The target is the fungal RNA polymerase II subunit A C-terminal domain phosphatase SSU72.

Target sequence: MVKFAVICASNMNRSMEAHYQLKKQGYNIESFGTGSAVRLPGPTATQPKIYHFGTAYNQIYDELKLQDKSLYTRNGLLMMLDRNRGVKSAPQRFHDEQRFFDVIFTCEERVFDAVCEELLNRAGVNSKPVHVINVDIEDNHREATLGAKTIIELAWQIEASKDLERDMDRIIEEVQNKVSHKLLYTVAFY

Starting minibinder sequence: MISNQSKEEKIKVIKFQMKMLRALLEGVKEGKVDIEDLKKFLIRYLTYVKSIFPDLDLDFDYIIERIRDNMDLEELEKVINEIEEKVNKRI

Here is the predicted structure of the unmutated complex.
């Protein structure tokens, strides 16, 4: 069974929608963020809500609800956090994770770059291959849902493969031809 | 549907993979990485570079067959140095 990870900046929207959907389908999946902090929309475009990675989704949910239930219901954050706290307890940072994954999805090119740099820093220890696939997903609810469908298509074909080293280039090409999301792919080592 | 972005993304991947090659090479020198894993990654890299720069002044097929047959660490490092130099001139 392939060990999947899915990674975005804050481990709030894109990675958690994909995590939720793949977990429902029975995949072995974890999720992470690469940012320095968790950033959420706040009262205005210039006033984000900032949390440390590791702050429980349940705590963030309760704090935002207390501060302005109407705003955070209307902008969808309470529903998002309610989904998140049903999947796992807190947003996690990829740089703090020591476990190995066979396939890593990233949700934008700068996250792809950050994951690749972290893998490079780990390189030369275990000689274990890892496939990194970027799916360019805009950070909003609708696009996170659409992006998760592309990630499920990739995961389904990857899990059906008997030899990923042989098959991955074909899988990437076939999915790229079916979807509007821009795919980027590399192999790395731990 | 080839675009400048697609080529630029391939170049980004080539640059990352060279950094990974260097890390694996150093890992082999330090006794931390199996030389066979370095060879596998180098063959993958050469195949990928060939698909993008088929006219590069390197006999890709000959080098790949030499790696599969018998190539020691010193020879592998020389190949890595040469392909990096030639790729850097094209990007």
């Amino acid at each position: 069974m392939v060990k999947f990870a899915v990674i975005c900046a804050s481990n709030m929207n894109r990675s958690m929608e994909a995590h939720y959907q793949l977990k429902k389908q029975g995949y072995n999946i974890e999720s992470f963020g690469t940012g320095s902090a968790v950033r959420l929309p706040g009262p205005t475009a210039t006033q984000p809500k900032i949390y440390h990675f590791g702050t429980a989704y349940n705590q963030i949910y309760d704090e935002l609800k207390l501060q302005d239930k109407s705003l955070y219901t209307r902008n969808g954050l309470l529903m998002m956090l309610d989904r998140n706290r049903g999947v796992k307890s807190a947003p996690q940072r990829f740089h703090d994770e020591q476990r190995f994954f066979d396939v890593i999805f990233t949700c934008e090119e700068r996250v792809f770059d950050a994951v690749c740099e972290e893998l490079l820093n780990r390189a030369g220890v275990n000689s274990k291959p890892v496939h990194v696939i970027n799916v360019d997903i805009e950070d909003n609810h609708r696009e996170a849902t659409l992006g998760a469908k592309t990630i499920i298509e990739l995961a389904w074909q990857i899990e059906a493969s008997k030899d990923l080293e042989r098959d991955m280039d074909r899988i990437i090409e076939e999915v790229q031809n079916k979807v509007s999301h821009k795919l980027l792919y590399t192999v790395a080592f731990y | 549907m080839i675009s400048n972005q697609s080529k630029e993304e391939k170049i980004k991947v080539i640059k990352f993979q060279m950094k990974m090659l260097r890390a694996l090479l150093e890992g082999v020198k330090e006794g931390k990485v199996d030389i066979e894993d370095l060879k596998k990654f180098l063959i993958r890299y050469l195949t990928y570079v060939k698909s993008i720069f088929p006219d590069l002044d390197l006999d890709f097929d000959y080098i790949i067959e030499r790696i599969r047959d018998n190539m020691d660490l010193e020879e592998l490092e020389k190949v890595i140095n040469e392909i990096e130099e030639k790729v850097n001139k094209r990007i």

All structures and binding effects described here are computed predictions, not measurements.

Problem: Would you expect E9Q, in the binder's first helix, to destabilise the complex?

Solution: No, the complex is predicted to be far more stable. The binder's E9 forms a salt bridge with target K182 but sits near the like-charged target E109. Q9 gives up the bridge, hydrogen-bonds to E109 and packs against target L184. Replacing repulsion with a hydrogen bond probably outweighs the lost bridge. This candidate becomes the reference, the design on which further mutations are made.

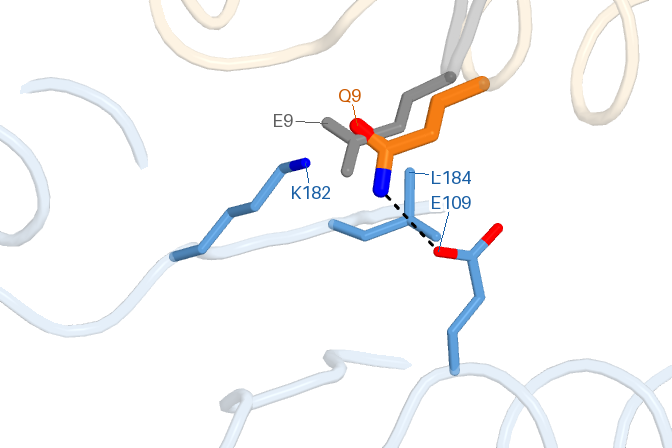
E9Q beside target E109, K182 and L184, with the old side chain gray, the new one orange and target residues blue. Dashes in these pictures mark polar contacts in a single prediction; some don't hold up in repeat predictions, and the text doesn't count them.

Problem: If Q9L, V13T and F16L, all in the first helix, were the only differences from the reference, would binding remain the same?

Solution: No, predicted binding falls sharply, and the reference stands. The candidate cannot be placed reliably on the target, so its contacts are unknown. Leucine cannot make Q9's hydrogen bond, and it is smaller than F16, which lies against target C116, T186 and A188. V13 only grazes the target. No single mutation can be blamed.

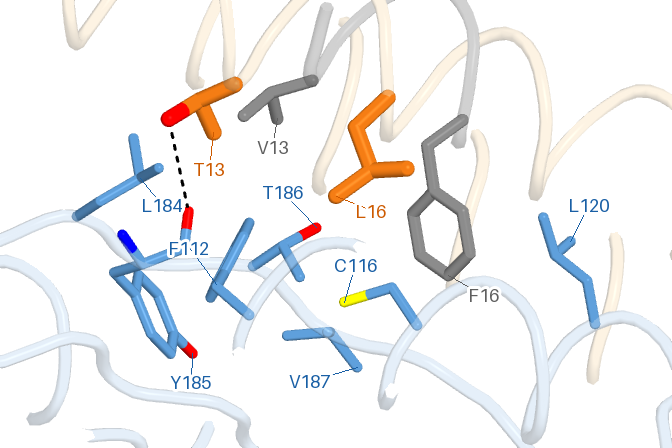
F16L and V13T near target F112, C116, L120 and L184 to V187.

Problem: Does the candidate with Q5Y, K19A and D37A bind more tightly than the reference?

Solution: Yes, it is predicted to bind more tightly, and all three mutations are kept. In the binder's opening loop, Y5 retains glutamine's packing on target L184 and adds a hydrogen bond to the backbone of target Y185. A19 still touches target L120, while A37, in the second helix, stays against target S127 but loses aspartate's hydrogen bond. The new bond to the target's strand may help, though its share is unknown.

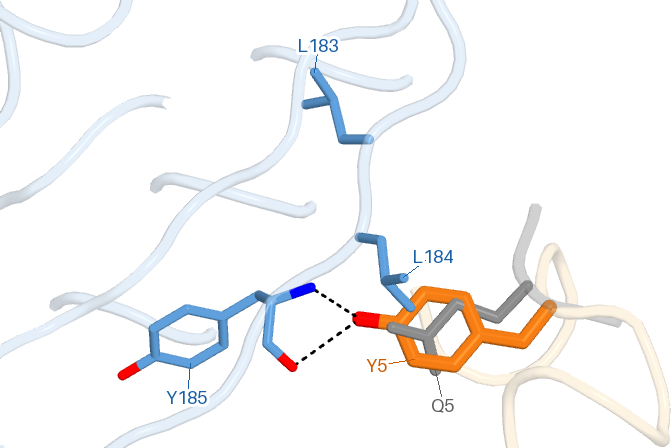
Q5Y beside target L183, L184 and Y185.

Problem: Would T47R, in the second helix, count as an affinity-maturing mutation?

Solution: No, predicted affinity stays about level, and the reference is unchanged. Neither threonine nor arginine makes a lasting contact with the target, so the added charge seems to have no partner. A backbone hydrogen bond appears between binder D34 and target S127, without evident benefit.

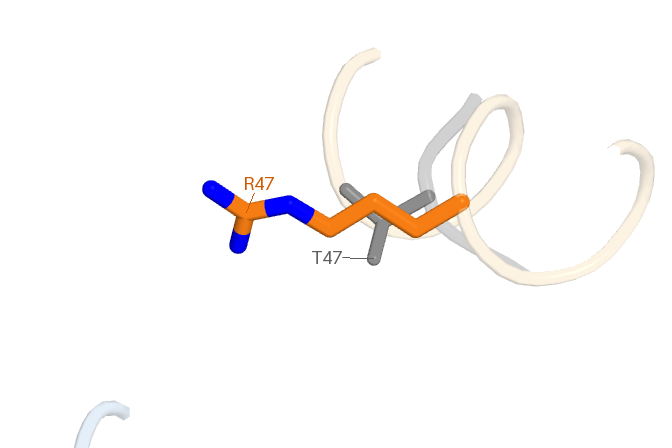
T47R, with no target residue close enough to be drawn.

Problem: Would D34L and F41M hurt the binder's grip on the target?

Solution: No, the modelled grip improves, and this candidate becomes the reference. In the loop before the second helix, D34 has no stable contact, whereas L34 packs on target S127 and hydrogen-bonds to it through the backbone. M41 keeps phenylalanine's contact with target F189 but loses target V187, and binder A37 now reaches F189 too. The pair may seat this region more snugly.

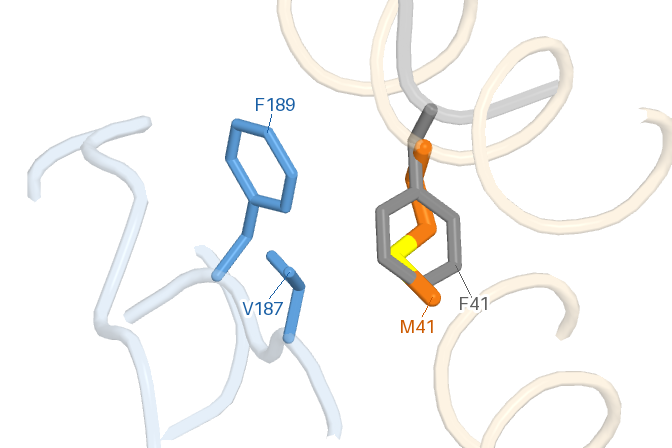
F41M beside target V187 and F189.

Problem: Is binding enhanced by K12R together with A37F?

Solution: No, predicted binding is greatly diminished, and neither is kept. R12 preserves lysine's salt bridges to target E109 and D113 but not its packing against them. F37 adds target P129 to its contacts with S127 and F189. Elsewhere, binder M1 leaves target I172 and Y185, and binder M20 leaves target A123. The bulkier side chains may shift the binder's seating.

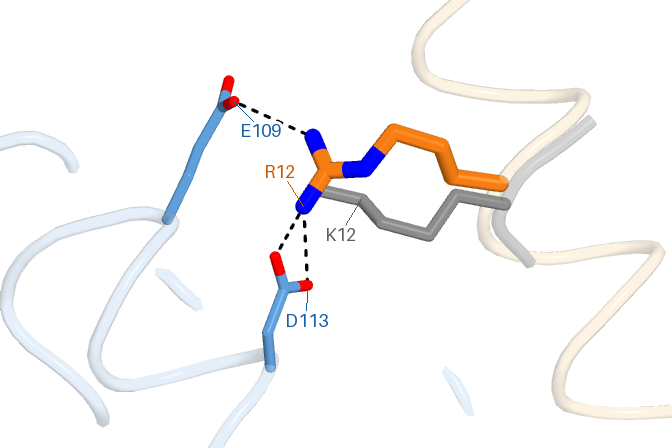
K12R beside target E109 and D113.

Problem: Would you expect V13L and A23K, both in the first helix, to destabilise the complex?

Solution: No, the complex is likely stabilised, and both join the reference. V13 and A23 hardly reach the target. The longer L13 packs on target F112 and T186, and K23 on target L120 and A123, probably through its hydrocarbon stem. Binder K40 also gains a salt bridge with target E165. Filling gaps is a plausible explanation, though the credit cannot be divided.

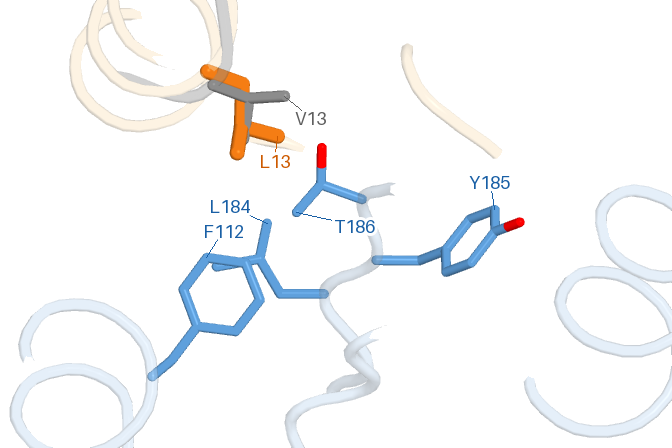
V13L near target F112, L184, Y185 and T186.

Problem: If Q9Y, K12N and M41F were the only differences from the reference, would binding remain the same?

Solution: No, it is predicted to drop steeply, so the reference holds. Y9 packs more widely and hydrogen-bonds to target D113 instead of E109, and F41 regains target V187. The short, neutral N12, however, loses the salt bridges to E109 and D113, and binder Y5 trades its bond to the backbone of target Y185 for one to L183. Leaving the acidic patch without a positive partner is a likely cost, though it is not tested alone.

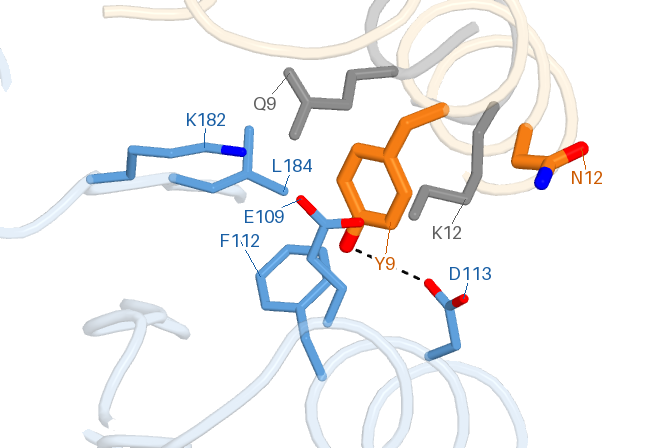
Q9Y and K12N near target E109, F112, D113, K182 and L184.

Problem: Does the candidate with K23I and R44D bind more tightly than the reference?

Solution: No, it is expected to bind about as tightly, and it is not adopted. I23 covers target L120 and A123 as lysine does. In the second helix, D44 loses arginine's salt bridge with target D169 and scarcely meets target V187, while binder M41 picks up V187 and binder F16 picks up L120. Either the bridge matters little or the effects cancel.

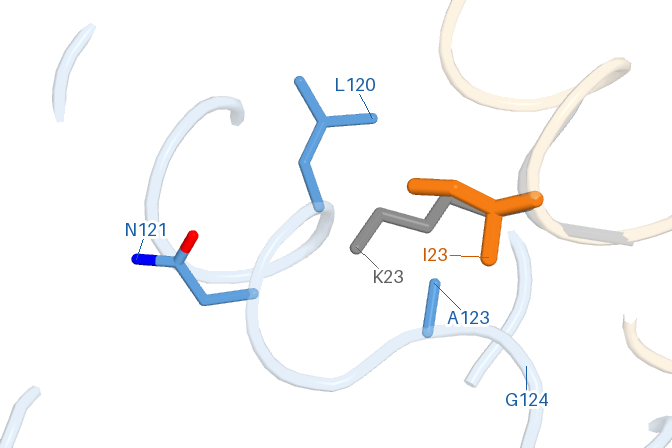
K23I near target L120, N121, A123 and G124.

Problem: Would A37F alone count as an affinity-maturing mutation?

Solution: No, it erodes predicted affinity, and alanine stays. The ring reaches target P129 as well as S127 and F189, but binder L34 loses its hold on S127 and binder V33 leaves target G124. A large side chain here seems to push the neighbouring binder loop away, which may also explain part of the decline with K12R.

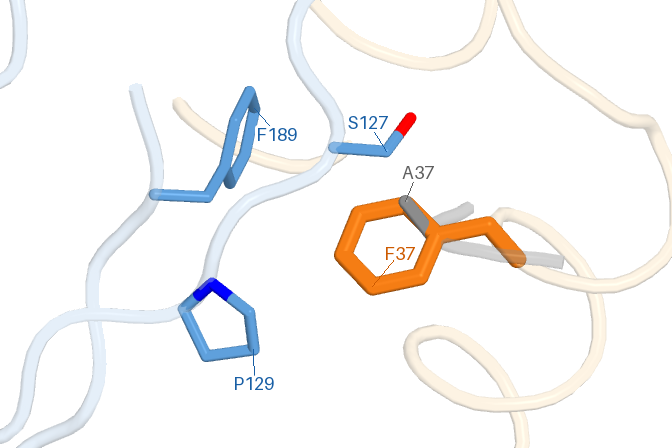
A37F beside target S127, P129 and F189.

Problem: Would K23I paired with A37D hurt the binder's grip?

Solution: Yes, the modelled grip weakens, and the reference remains. I23 again preserves lysine's contacts. D37 hydrogen-bonds to target S127 but gives up target F189, and binder L34 stops packing on S127. Since K23I also appears in a candidate with little change, suspicion falls on the aspartate, whose charge may suit the spot beside F189 poorly.

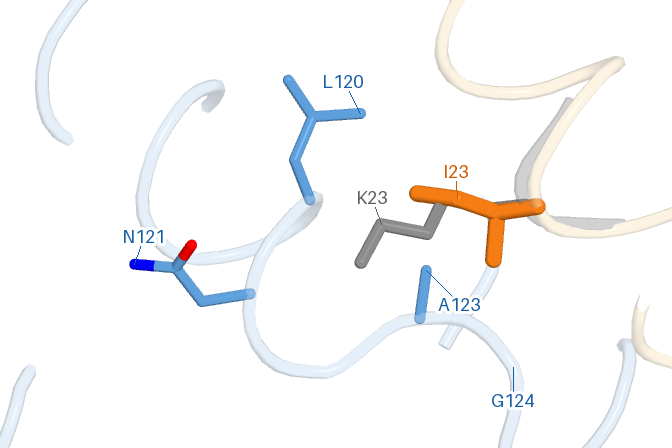
K23I beside target L120, N121, A123 and G124.

Problem: Is binding enhanced by Y5F and L24I?

Solution: No, computed binding is much diminished, and both are dropped. F5 packs on target L184 and Y185 but lacks the hydroxyl for a hydrogen bond to the Y185 backbone. I24 touches target F189 as leucine does, while binder K40 loses its salt bridge with target E165. The missing hydroxyl is a plausible cause, but isoleucine's branched shape could also disturb the first helix.

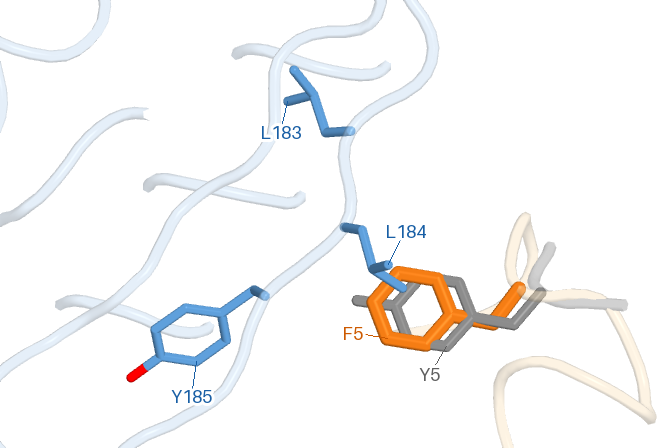
Y5F beside target L183, L184 and Y185.

Problem: Would you expect L24Q and A37L to destabilise the complex?

Solution: Yes, the complex is likely destabilised, so the reference is retained. Q24 still packs on target F189 and adds hydrogen bonds to the backbone of F189 and Y190. L37 touches the same residues as alanine, but binder K32 and V33 leave target V125, and binder L34 no longer packs on target S127. Crowding at position 37 would fit, as would a cost of burying the polar glutamine.

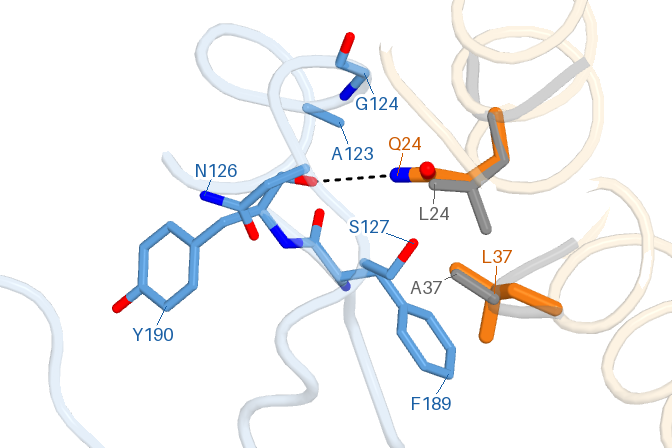
L24Q and A37L near target A123, G124, N126, S127, F189 and Y190.

Problem: If K23Q, G27L and V33L were the only differences from the reference, would binding remain the same?

Solution: No, it is predicted to decrease, and none is carried forward. Q23 keeps lysine's contacts, and L27, like glycine, only brushes the target. L33 moves from target G124 and V125 to S127 and F189, while binder L34 loses S127 and binder M20 loses target A123. The rearranged binder loop may be responsible.

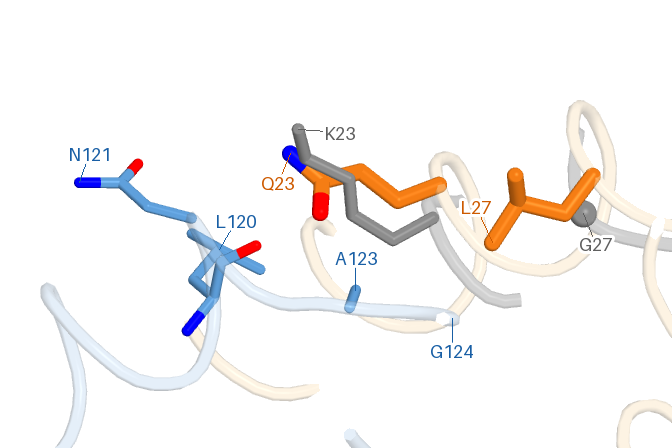
K23Q and G27L near target L120, N121, A123 and G124.

Problem: Does the candidate with Q9L alone bind more tightly than the reference?

Solution: No, it is predicted to bind less tightly, and glutamine stays. L9 keeps the packing on target L184 but loses the hydrogen bond and packing with target E109, and binder L13 slips off target T186. A neutral hydrogen-bond donor appears to suit E109 better than either a hydrocarbon or the original acid.

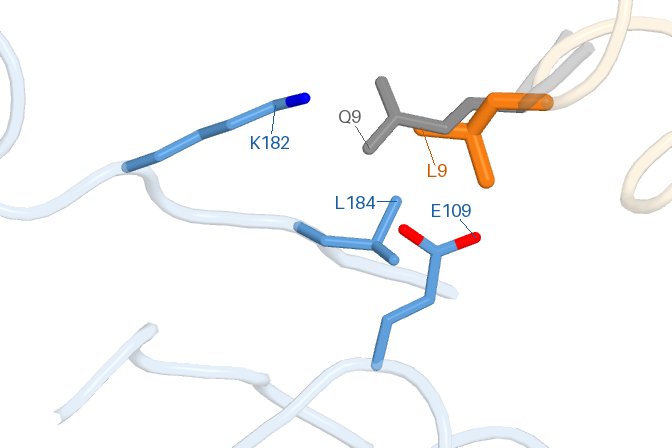
Q9L beside target E109, K182 and L184.

Problem: Would A19E and K32Q count as affinity-maturing mutations?

Solution: No, predicted affinity is essentially flat, and the reference is unchanged. E19 touches target L120 as alanine does, and Q32 touches target V125 as lysine does. Binder F16 gains contact with L120. Neither position forms a salt bridge, which may be why the charge changes matter little.

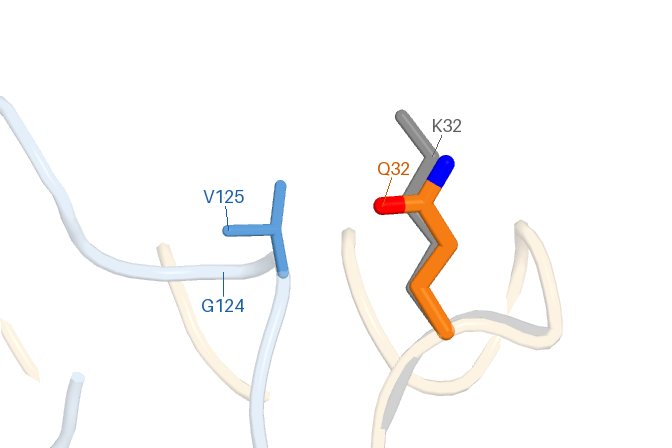
K32Q beside target G124 and V125.

The best design overall carries Q5Y, E9Q, V13L, K19A, A23K, D34L, D37A and F41M. Its interface is modelled with confidence, and it is predicted to bind far better than the starting design.

Final sequence: MISNYSKEQKIKLIKFQMAMLRKLLEGVKEGKVLIEALKKMLIRYLTYVKSIFPDLDLDFDYIIERIRDNMDLEELEKVINEIEEKVNKRI

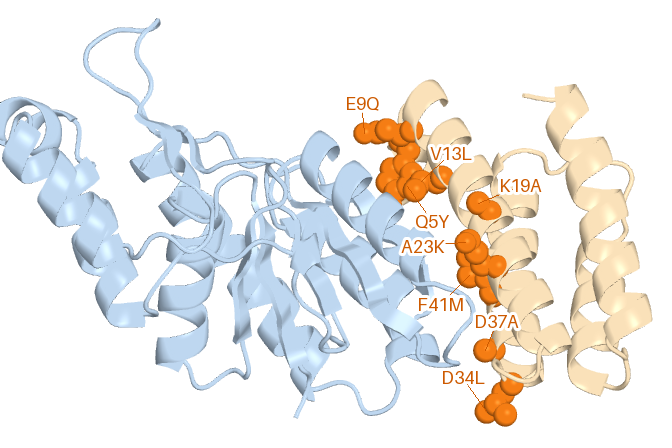
The final complex, with the target pale blue, the binder pale orange and side chains that differ from the start as orange spheres.

For this target, the predictions favor a neutral glutamine at binder position 9 and a lysine at 12, facing the target's acidic E109 and D113. They favor tyrosine at 5, bonded to the backbone of target Y185. Binder L13, F16, M20, L24 and M41 supply hydrophobic packing across target F112, C116, L120, T186, A188 and F189. A small alanine at 37 appears to let binder V33 and L34 settle against the target loop from G124 to S127. The evidence is firmest at positions 9 and 37, which are tested singly, while binder positions 19, 32, 44 and 47 look more tolerant.

The predictions argue against an acid or leucine at 9 and a bulky ring at 37. More tentatively, they discourage leucine or aspartate at 37 and removing the charge at 12, the hydroxyl at 5 or the ring at 16. They also warn against pursuing a new contact that dislodges the binder's existing ones.